# Swapping side chains in an antibody against a DUF4087 protein

Our target was a DUF4087 domain-containing protein from Gammaproteobacteria.

Its sequence: MKYFVILVSCIIIFSLWPSWSDGPYEVYWIDGEKSLGYSLGEGAYIRRIESPRKMEANEKYISMYACPDDSCGFYYIDKTKDHQFAEASEFVFGPYTKAKFMELQQTMLLPKLDTE

The starting antibody Fv, numbered sequentially along each chain: VH: QVQLQESGPGLVKPSETLSLTCTVSGGSIKNRDRLWGWIRQPPGKGLEWIGSISYRGTTYYNPSLKSRVTISVDTSKNQFSLKMNSMTAADTAVYYCAREQKLYFTNPRPRISVVFDYWGQGTLVTVSS VL: QSALTQPPSVSGAPGQRVAISCTGSSAYIGEDNAVHWYQQLPRTAPKLLIYGNSLRRSGVPDRFSGSQSGTSASLVITGLQPEDEADYFCQSYNESVSRSVFGTGTKVTVL

This is the structural model for those sequences.
């Protein structure tokens, strides 16, 4: 009886583990790869960034550390310029070095990332 | 704004090779979730997909045209190109280049579709002696 | 060989409802295939109108709607306007062979 309750509790915790989301932006898994997607509704989405590892959002921006094509760097998204079929250069910026991104964080008030 | 522009000759002699280039501006051709396509439309008729290419050079062709079509990409120039051999009068058409955006679906199971979300203005290619 | 068949033409008076069918084999229309719709105004390039069976591109009026059932898809225009006079094409993508195919096209005439 005790072990059944503990097992069920662990299953519930894992199934309730928050997937990252912010408005239309959601984390998706495709063939074992993690992606940040833009939801179109009805289970449809467009991929925005591959291999996100760290993400934080505020009202205007999303800050990210991501590794598309196994090449890691810092990125931000300007959410105010994104839309269904937007061109990436209109709203995705990066990759930046850590030093350059920290400078942008201060000057643009980007969401802070845990860079440790 | 992303824009696509076809360029190449408007007149081709029978049996010769058509060569067209699409120049992409206002955005990068290098994107894993996109394909770059060629579509043609004979005057007064419907749309025929010719083929598509990824920025890494993987090609997909309409089987009815595959034997005489080659699509290539030059990421350093932000361009992709179409060559079609052995042109005949039946190949007279408006030729479009287009961006193809991958759509991902979760229901009923994970799957992909493709839409043509930005098109060039088209270029008329006439095959005549 | 067209894999997607549409009626050659449909017509309606301003304010009326018209529907355009798109039929194909289960390789191109079914649970595993979404249908997309394009509007082509005279002497212009096609423009994406409806995608994923029923989702409207931003800026498309809600009088345009799409649906899919079995091996058939439909584009419906309600409140028909003179500016809706155009050619309409369905399109699908077969993921297993990585091929796109366009429908035969339908001319909508506003009377």
């Amino acid at each position: 009886m005790k072990y059944f309750v503990i097992l069920v509790s662990c299953i519930i915790i894992f199934s309730l583990w928050p997937s990252w989301s912010d408005g239309p932006y959601e984390v998706y898994w495709i063939d074992g790869e993690k992606s940040l997607g833009y939801s179109l509704g009805e289970g449809a989405y467009i991929r925005r960034i591959e291999s996100p590892r760290k993400m934080e959002a505020n009202e205007k921006y999303i800050s990210m550390y991501a590794c598309p094509d196994d090449s890691c760097g810092f990125y931000y998204i300007d959410k105010t310029k994104d839309h269904q079929f937007a061109e990436a250069s209109e709203f995705v910026f990066g990759p930046y070095t850590k030093a350059k991104f920290m400078e942008l964080q201060q000057t643009m008030l980007l969401p802070k990332l845990d860079t440790e | 704004q992303v824009q696509l522009q076809e360029s190449g000759p408007g007149l081709v002699k029978p049996s010769e090779t058509l060569s067209l280039t699409c120049t992409v501006s206002g955005g990068s051709i290098k994107n894993r979730d996109r394909l770059w396509g060629w579509i043609r439309q004979p005057p007064g008729k419907g749309l025929e997909w010719i083929g598509s290419i990824s920025y890494r050079g993987t090609t997909y062709y309409n089987p009815s045209l595959k034997s005489r079509v080659t699509i290539s990409v030059d990421t350093s120039k932000n361009q992709f190109s179409l060559k079609m051999n052995s042109m005949t009068a039946a190949d007279t058409a408006v030729y479009y280049c287009a961006r193809e955006q991958k759509l991902y679906f979760t229901n009923p199971r994970p799957r992909i579709s493709v839409v043509f979300d930005y098109w060039g203005q088209g270029t008329l290619v006439t095959v005549s002696s | 060989q067209s894999a997607l068949t549409q009626p050659p033409s449909v017509s309606g008076a301003p304010g009326q409802r018209v529907a355009i069918s798109c039929t194909g084999s289960s390789a191109y229309i079914g649970e595993d295939n979404a249908v997309h719709w394009y509007q082509q105004l005279p002497r212009t390039a096609p423009k994406l109108l409806i995608y994923g069976n029923s989702l409207r591109r931003s800026g498309v009026p809600d009088r345009f709607s799409g649906s899919q059932s079995g091996t058939s898809a439909s584009l419906v225009i309600t409140g028909l306007q003179p500016e809706d006079e155009a050619d309409y094409f369905c399109q699908s993508y077969n993921e297993s062979v990585s091929r796109s195919v366009f429908g035969t096209g339908t001319k909508v005439t506003v009377l």

Every structure and binding outcome here was predicted, and none was measured.

## 1. Heavy R32Y

Let's begin in CDR-H1, where heavy R32 formed salt bridges with target E33, E50 and D69. With R32Y, predicted affinity was similar, so the starting design remained our baseline, the best so far. The tyrosine gave up those bridges and leaned on target R47, which perhaps compensated.

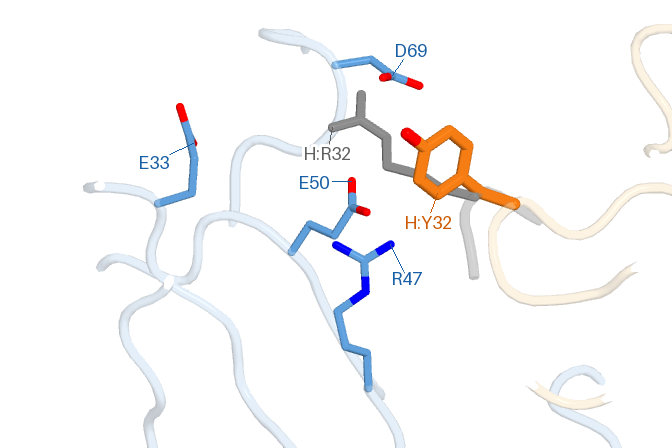
Heavy R32Y, with the old side chain gray, the new one orange, and target E33, R47, E50 and D69 blue. Throughout, dashed lines are the polar contacts of just the one model drawn; some don't hold up in repeat predictions, and the text doesn't count them.

## 2. Heavy R32K and light S54K

That same arginine became lysine, as did light S54 in CDR-L2, which had hydrogen-bonded to target E42. The antibody ended up binding better in the prediction, and both swaps entered the baseline. Heavy K32 kept the bridges to target E50 and D69, while light K54 lay against target E42 and formed a new one. That added charge pair was a plausible cause, though neither swap was tested alone.

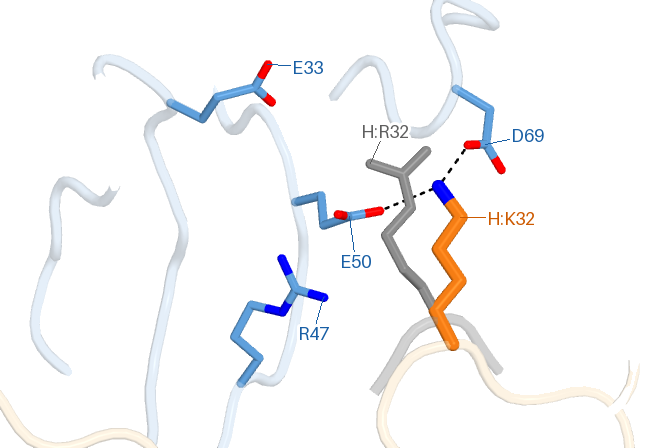
Heavy R32K beside target E33, R47, E50 and D69.

## 3. Heavy Y104F and heavy N107L

Now to CDR-H3. Heavy Y104 rested on target I30, Y45 and R47 and hydrogen-bonded to that arginine, while heavy N107 grazed target E42 and G43. Following Y104F and N107L, the antibody was predicted to bind more strongly, and both were carried forward.

The phenylalanine lost the bond to target R47 but lay against Y28, I30 and R47, keeping its backbone bond to Y45. The leucine still made little contact, and heavy K32 sat near the like charge of target R47. A more hydrophobic loop may have suited this surface, but the contacts offered no clear explanation.

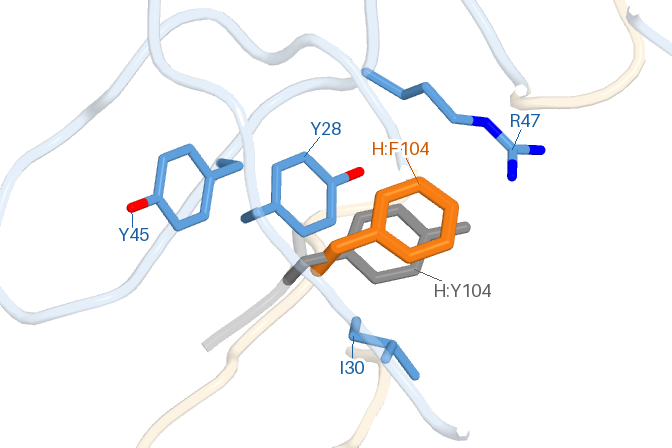
Heavy Y104F among target Y28, I30, Y45 and R47.

## 4. Heavy F105W and heavy Y118F

In the same loop, heavy F105 sat on target A44, and heavy Y118 brushed target H83 and F85. The short version for F105W with Y118F: likely no change in predicted binding, and neither was kept. The tryptophan added contact with target G43 and a hydrogen bond to the E42 backbone. However, heavy F104 shifted from target Y28 and I30 onto Y45, so gains and losses may have cancelled.

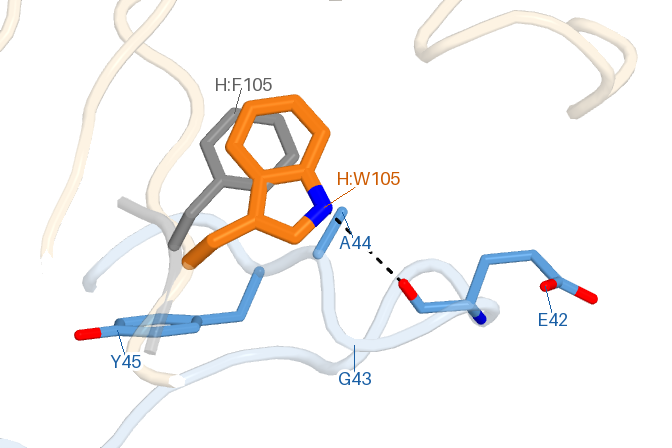
Heavy F105W with target E42, G43, A44 and Y45.

## 5. Heavy F104N and light S58D

This variant replaced the heavy F104 ring, which lay on target Y28, I30 and R47, and light S58, whose backbone bonded to target Q84. The computed outcome for target engagement was essentially no change, and the baseline stood. The asparagine held on to target Y28, I30 and the Y45 backbone, adding a hydrogen bond to Y28. The aspartate added a bond to target Q84. Apparently the ring was dispensable, at least alongside these new polar contacts.

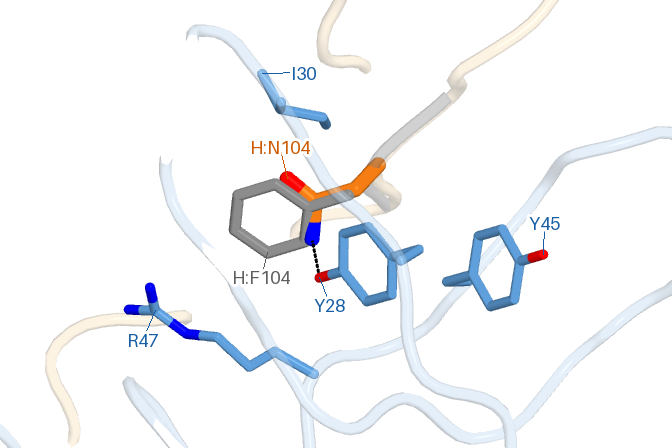
Heavy F104N among target Y28, I30, Y45 and R47.

## 6. Heavy R34Y

Back in CDR-H1, heavy R34 paired with the charge of target E87 and bonded to the A86 backbone. Relative to the baseline, R34Y made the antibody a better predicted binder, and it was adopted. The tyrosine lay against target E87 and hydrogen-bonded to both that residue and the A88 backbone. Here we could credit a single swap, whose fit perhaps outweighed the lost salt bridge.

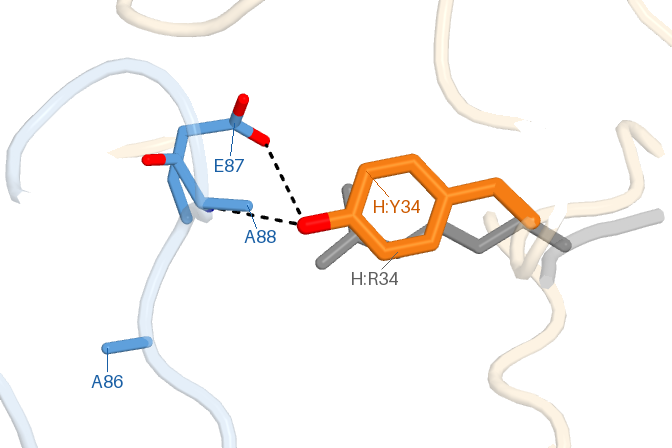
Heavy R34Y beside target A86, E87 and A88.

## 7. Heavy L107I

By now, heavy L107 in CDR-H3 had settled against target G43. With L107I, modelled affinity was similar, and leucine stayed. Isoleucine also reached target E42, but the shape of this hydrophobic side chain seemed to matter little.

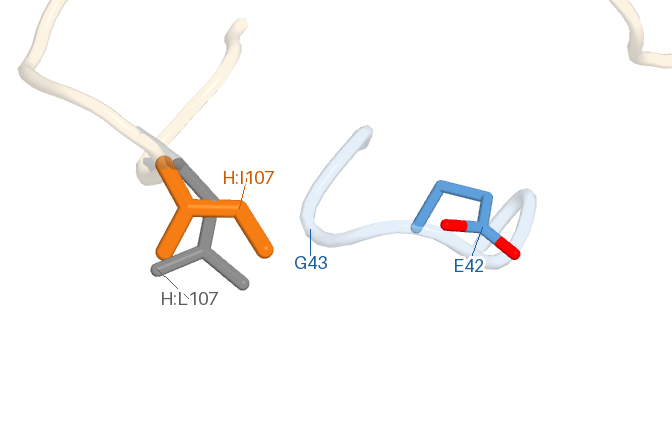
Heavy L107I next to target E42 and G43.

## 8. Heavy F104G and light R57K

What about removing the heavy F104 side chain from target Y28, I30 and R47, while light R57, which rested on target F85, became lysine? The antibody ended up binding worse in the model, and both swaps were dropped. Glycine retained only the backbone bond to target Y45, whereas lysine still reached F85. Lost packing and a floppier loop were the likelier causes, though the light swap may have contributed.

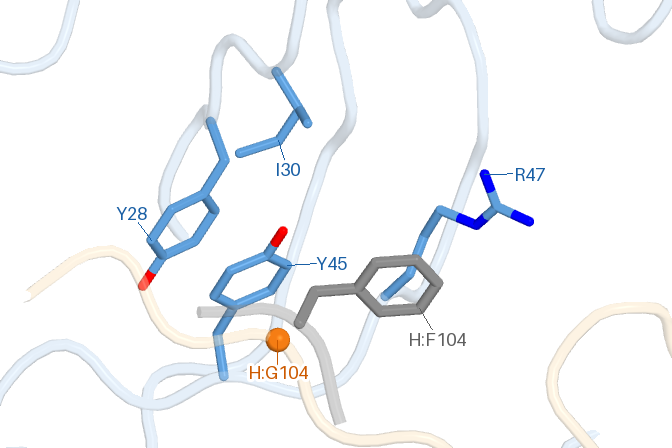
Heavy F104G with target Y28, I30, Y45 and R47.

## 9. Heavy F104Y and light Y51E

Here heavy F104 returned to tyrosine on that same patch. Glutamate replaced light Y51, a framework residue that touched target L40 and F85 and bonded to Q84. Following these swaps, the antibody was expected to bind more weakly, so the baseline held.

Heavy Y104 regained its bond to target R47, but light E51 scarcely reached the target, and heavy-chain hydrogen bonds to target F85, E87 and A88 disappeared. A charge beside hydrophobic residues may have been costly, as may undoing part of an earlier successful pair.

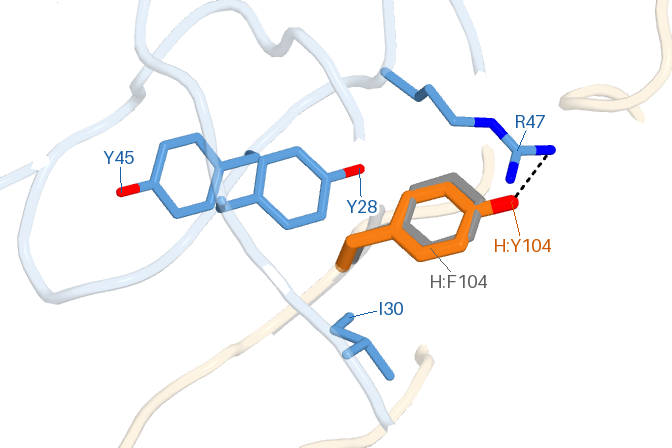
Heavy F104Y among target Y28, I30, Y45 and R47.

## 10. Light L55F

In CDR-L2, light L55 leaned on target L40. The short version for L55F: likely no change in computed binding, so leucine remained. The ring only skimmed target L40 and G41, suggesting that close packing here was not essential.

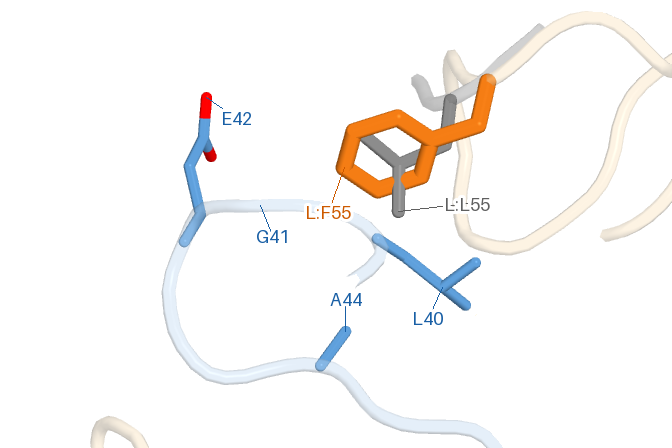
Light L55F near target L40, G41, E42 and A44.

## 11. Heavy Y34F and light R56K

This variant took the hydroxyl from heavy Y34, which bonded to target E87 and A88, and put lysine at light R56, which hardly met target Q84. The predicted outcome for engagement was a loss, and neither was kept. Phenylalanine still lay on target E87 but made neither bond, and heavy S28 lost its own bond to E87. A ring without a polar tip may have fitted this acidic spot poorly, although its effect was not isolated.

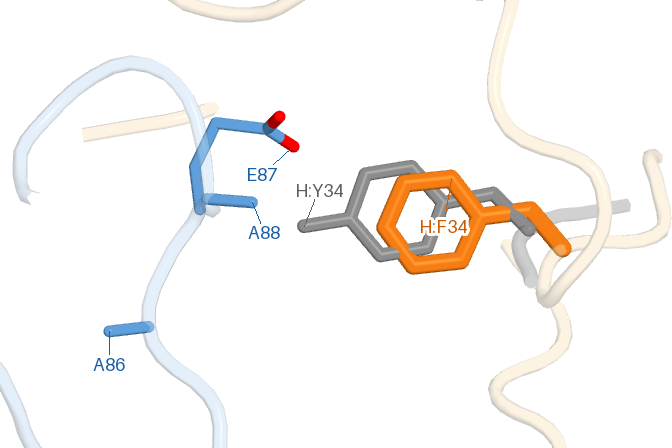
Heavy Y34F beside target A86, E87 and A88.

## 12. Heavy Y34I and heavy Y118F

Next, two tyrosines changed: heavy Y34 at target E87 and A88, and heavy Y118, which by now rested on target F85 and bonded to its backbone. Relative to the baseline, Y34I with Y118F gave a roughly equivalent predicted binder, and the pair was not adopted. Isoleucine made no lasting contact, and phenylalanine only grazed target F85. The contacts did not explain this tolerance, which warned us against calling either tyrosine's hydrogen bonds indispensable.

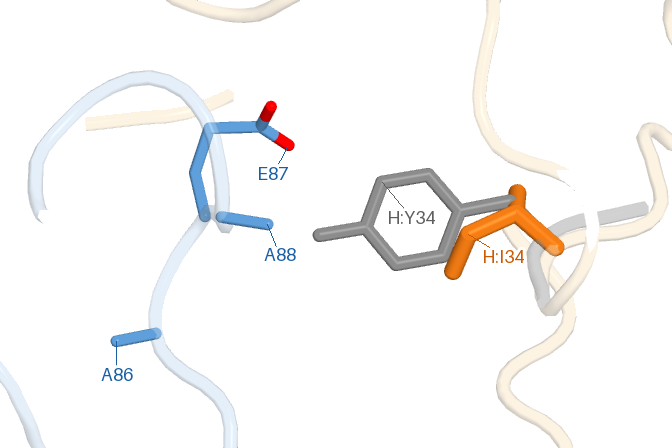
Heavy Y34I beside target A86, E87 and A88.

## 13. Heavy G27W and heavy D117P

Heavy G27 in CDR-H1 lay at the fringe of target E87 and S89, and heavy D117 in CDR-H3 touched target F85. With G27W and D117P, predicted affinity was lower, and the baseline stayed. Tryptophan met target E87 and proline still touched F85, but E87 lost its contacts with heavy V2, S28 and R99, including a salt bridge. The bulky ring may have displaced those partners, or proline may have strained its loop.

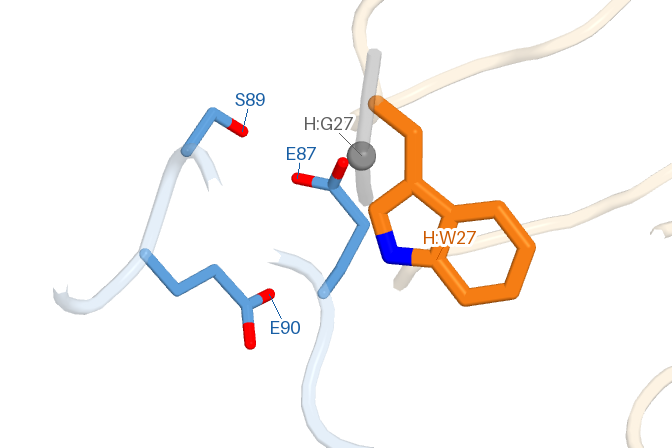
Heavy G27W near target E87, S89 and E90.

## 14. Heavy Y34K and light L55D

Here charges replaced heavy Y34, at target E87 and A88, and light L55, on target L40. The antibody ended up binding worse in the prediction, and both were discarded. Lysine found no stable partner, aspartate largely let go of target L40, and light K54 no longer nestled against target E42. An acid near that glutamate was plausibly unwelcome, but either swap could have been responsible.

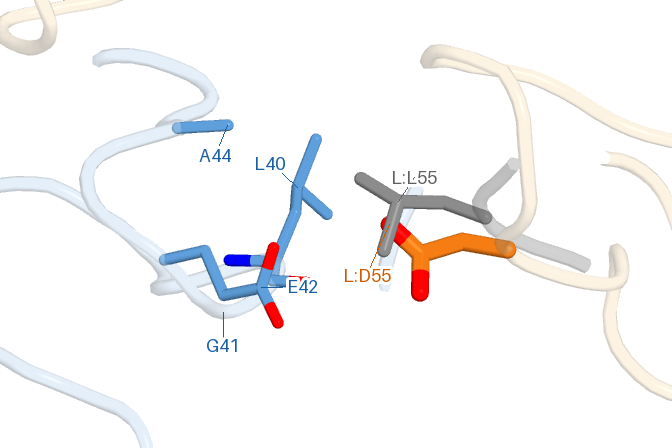
Light L55D near target L40, G41, E42 and A44.

## 15. Heavy L103I

In CDR-H3, heavy L103 sat against target I46. Following L103I, the antibody was modelled to bind about as strongly as before, and leucine was retained. Isoleucine touched target L40 instead, apparently trading one hydrophobic contact for another.

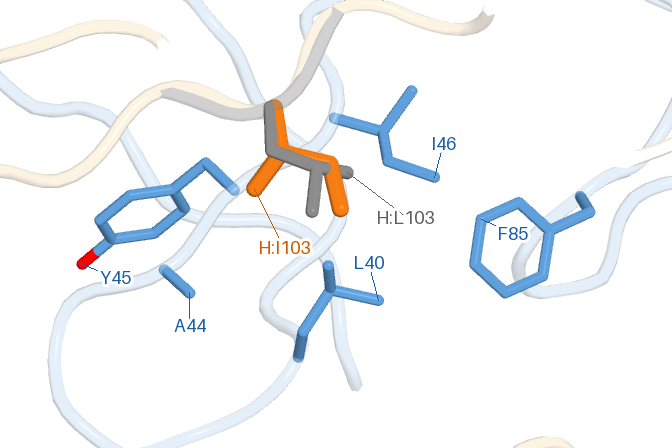
Heavy L103I among target L40, A44, Y45, I46 and F85.

## 16. Heavy L103N and heavy Y118D

This variant changed heavy L103, on target I46, together with heavy Y118, on target F85. The short version for L103N with Y118D: likely far worse binding by prediction, and neither was kept. Asparagine made only glancing contacts, aspartate had no consistent partner, and light R57 came away from target F85. Since isoleucine and phenylalanine had been tolerated at these respective positions, the likely trouble was polarity or charge around a hydrophobic patch. We could not divide the cost between the swaps.

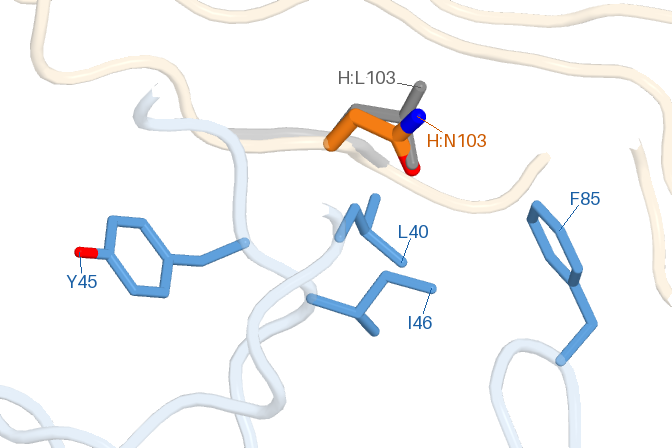
Heavy L103N among target L40, Y45, I46 and F85.

## 17. Light Y51T

Light Y51, against target L40, Q84 and F85, now changed alone. Relative to the baseline, Y51T made an about equivalent predicted binder, and tyrosine stayed. Threonine hardly reached the target, while light L55 picked up target G41. So the earlier loss with light Y51E probably reflected its charge or the accompanying swap more than the missing ring.

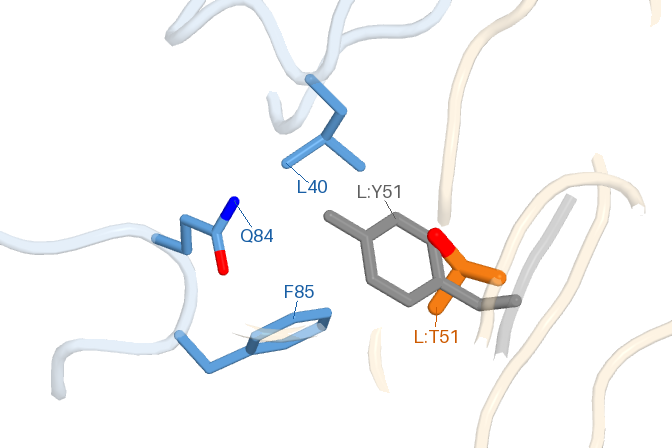
Light Y51T beside target L40, Q84 and F85.

## What the predictions favored

The best design was variant 6, carrying heavy R32K, R34Y, Y104F and N107L with light S54K. It was predicted to bind far better than the start, with a confidently modelled interface.

Its sequence: VH: QVQLQESGPGLVKPSETLSLTCTVSGGSIKNKDYLWGWIRQPPGKGLEWIGSISYRGTTYYNPSLKSRVTISVDTSKNQFSLKMNSMTAADTAVYYCAREQKLFFTLPRPRISVVFDYWGQGTLVTVSS VL: QSALTQPPSVSGAPGQRVAISCTGSSAYIGEDNAVHWYQQLPRTAPKLLIYGNKLRRSGVPDRFSGSQSGTSASLVITGLQPEDEADYFCQSYNESVSRSVFGTGTKVTVL

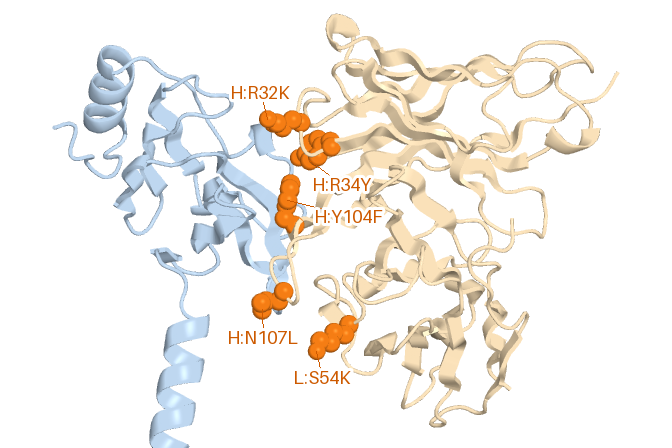
The final complex, with the target pale blue, the antibody pale orange and side chains that differ from the start as orange spheres.

So what did this target want? At the center, the predictions favored a largely hydrophobic CDR-H3, with heavy F104 and T106 pairing backbone to backbone with target Y45 and G43. Heavy 104 did well with a side chain reaching target Y28 and I30, and heavy 103 and 107 accepted leucine or isoleucine. Both chains surrounded target F85, where either tyrosine or phenylalanine served at heavy 118.

Around the acidic edges, the predictions favored lysines at heavy 32 and light 54, tested together, and tyrosine at heavy 34, joining heavy S28 and R99 at target E87.

They disfavored variants with glycine at heavy 104, phenylalanine or lysine at heavy 34, an acid at light 51 or 55, or tryptophan at heavy 27 with proline at heavy 117. The steepest predicted loss came from asparagine at heavy 103 with aspartate at heavy 118. All of these losses came from paired swaps, so each was firmer evidence against the combination than against either residue.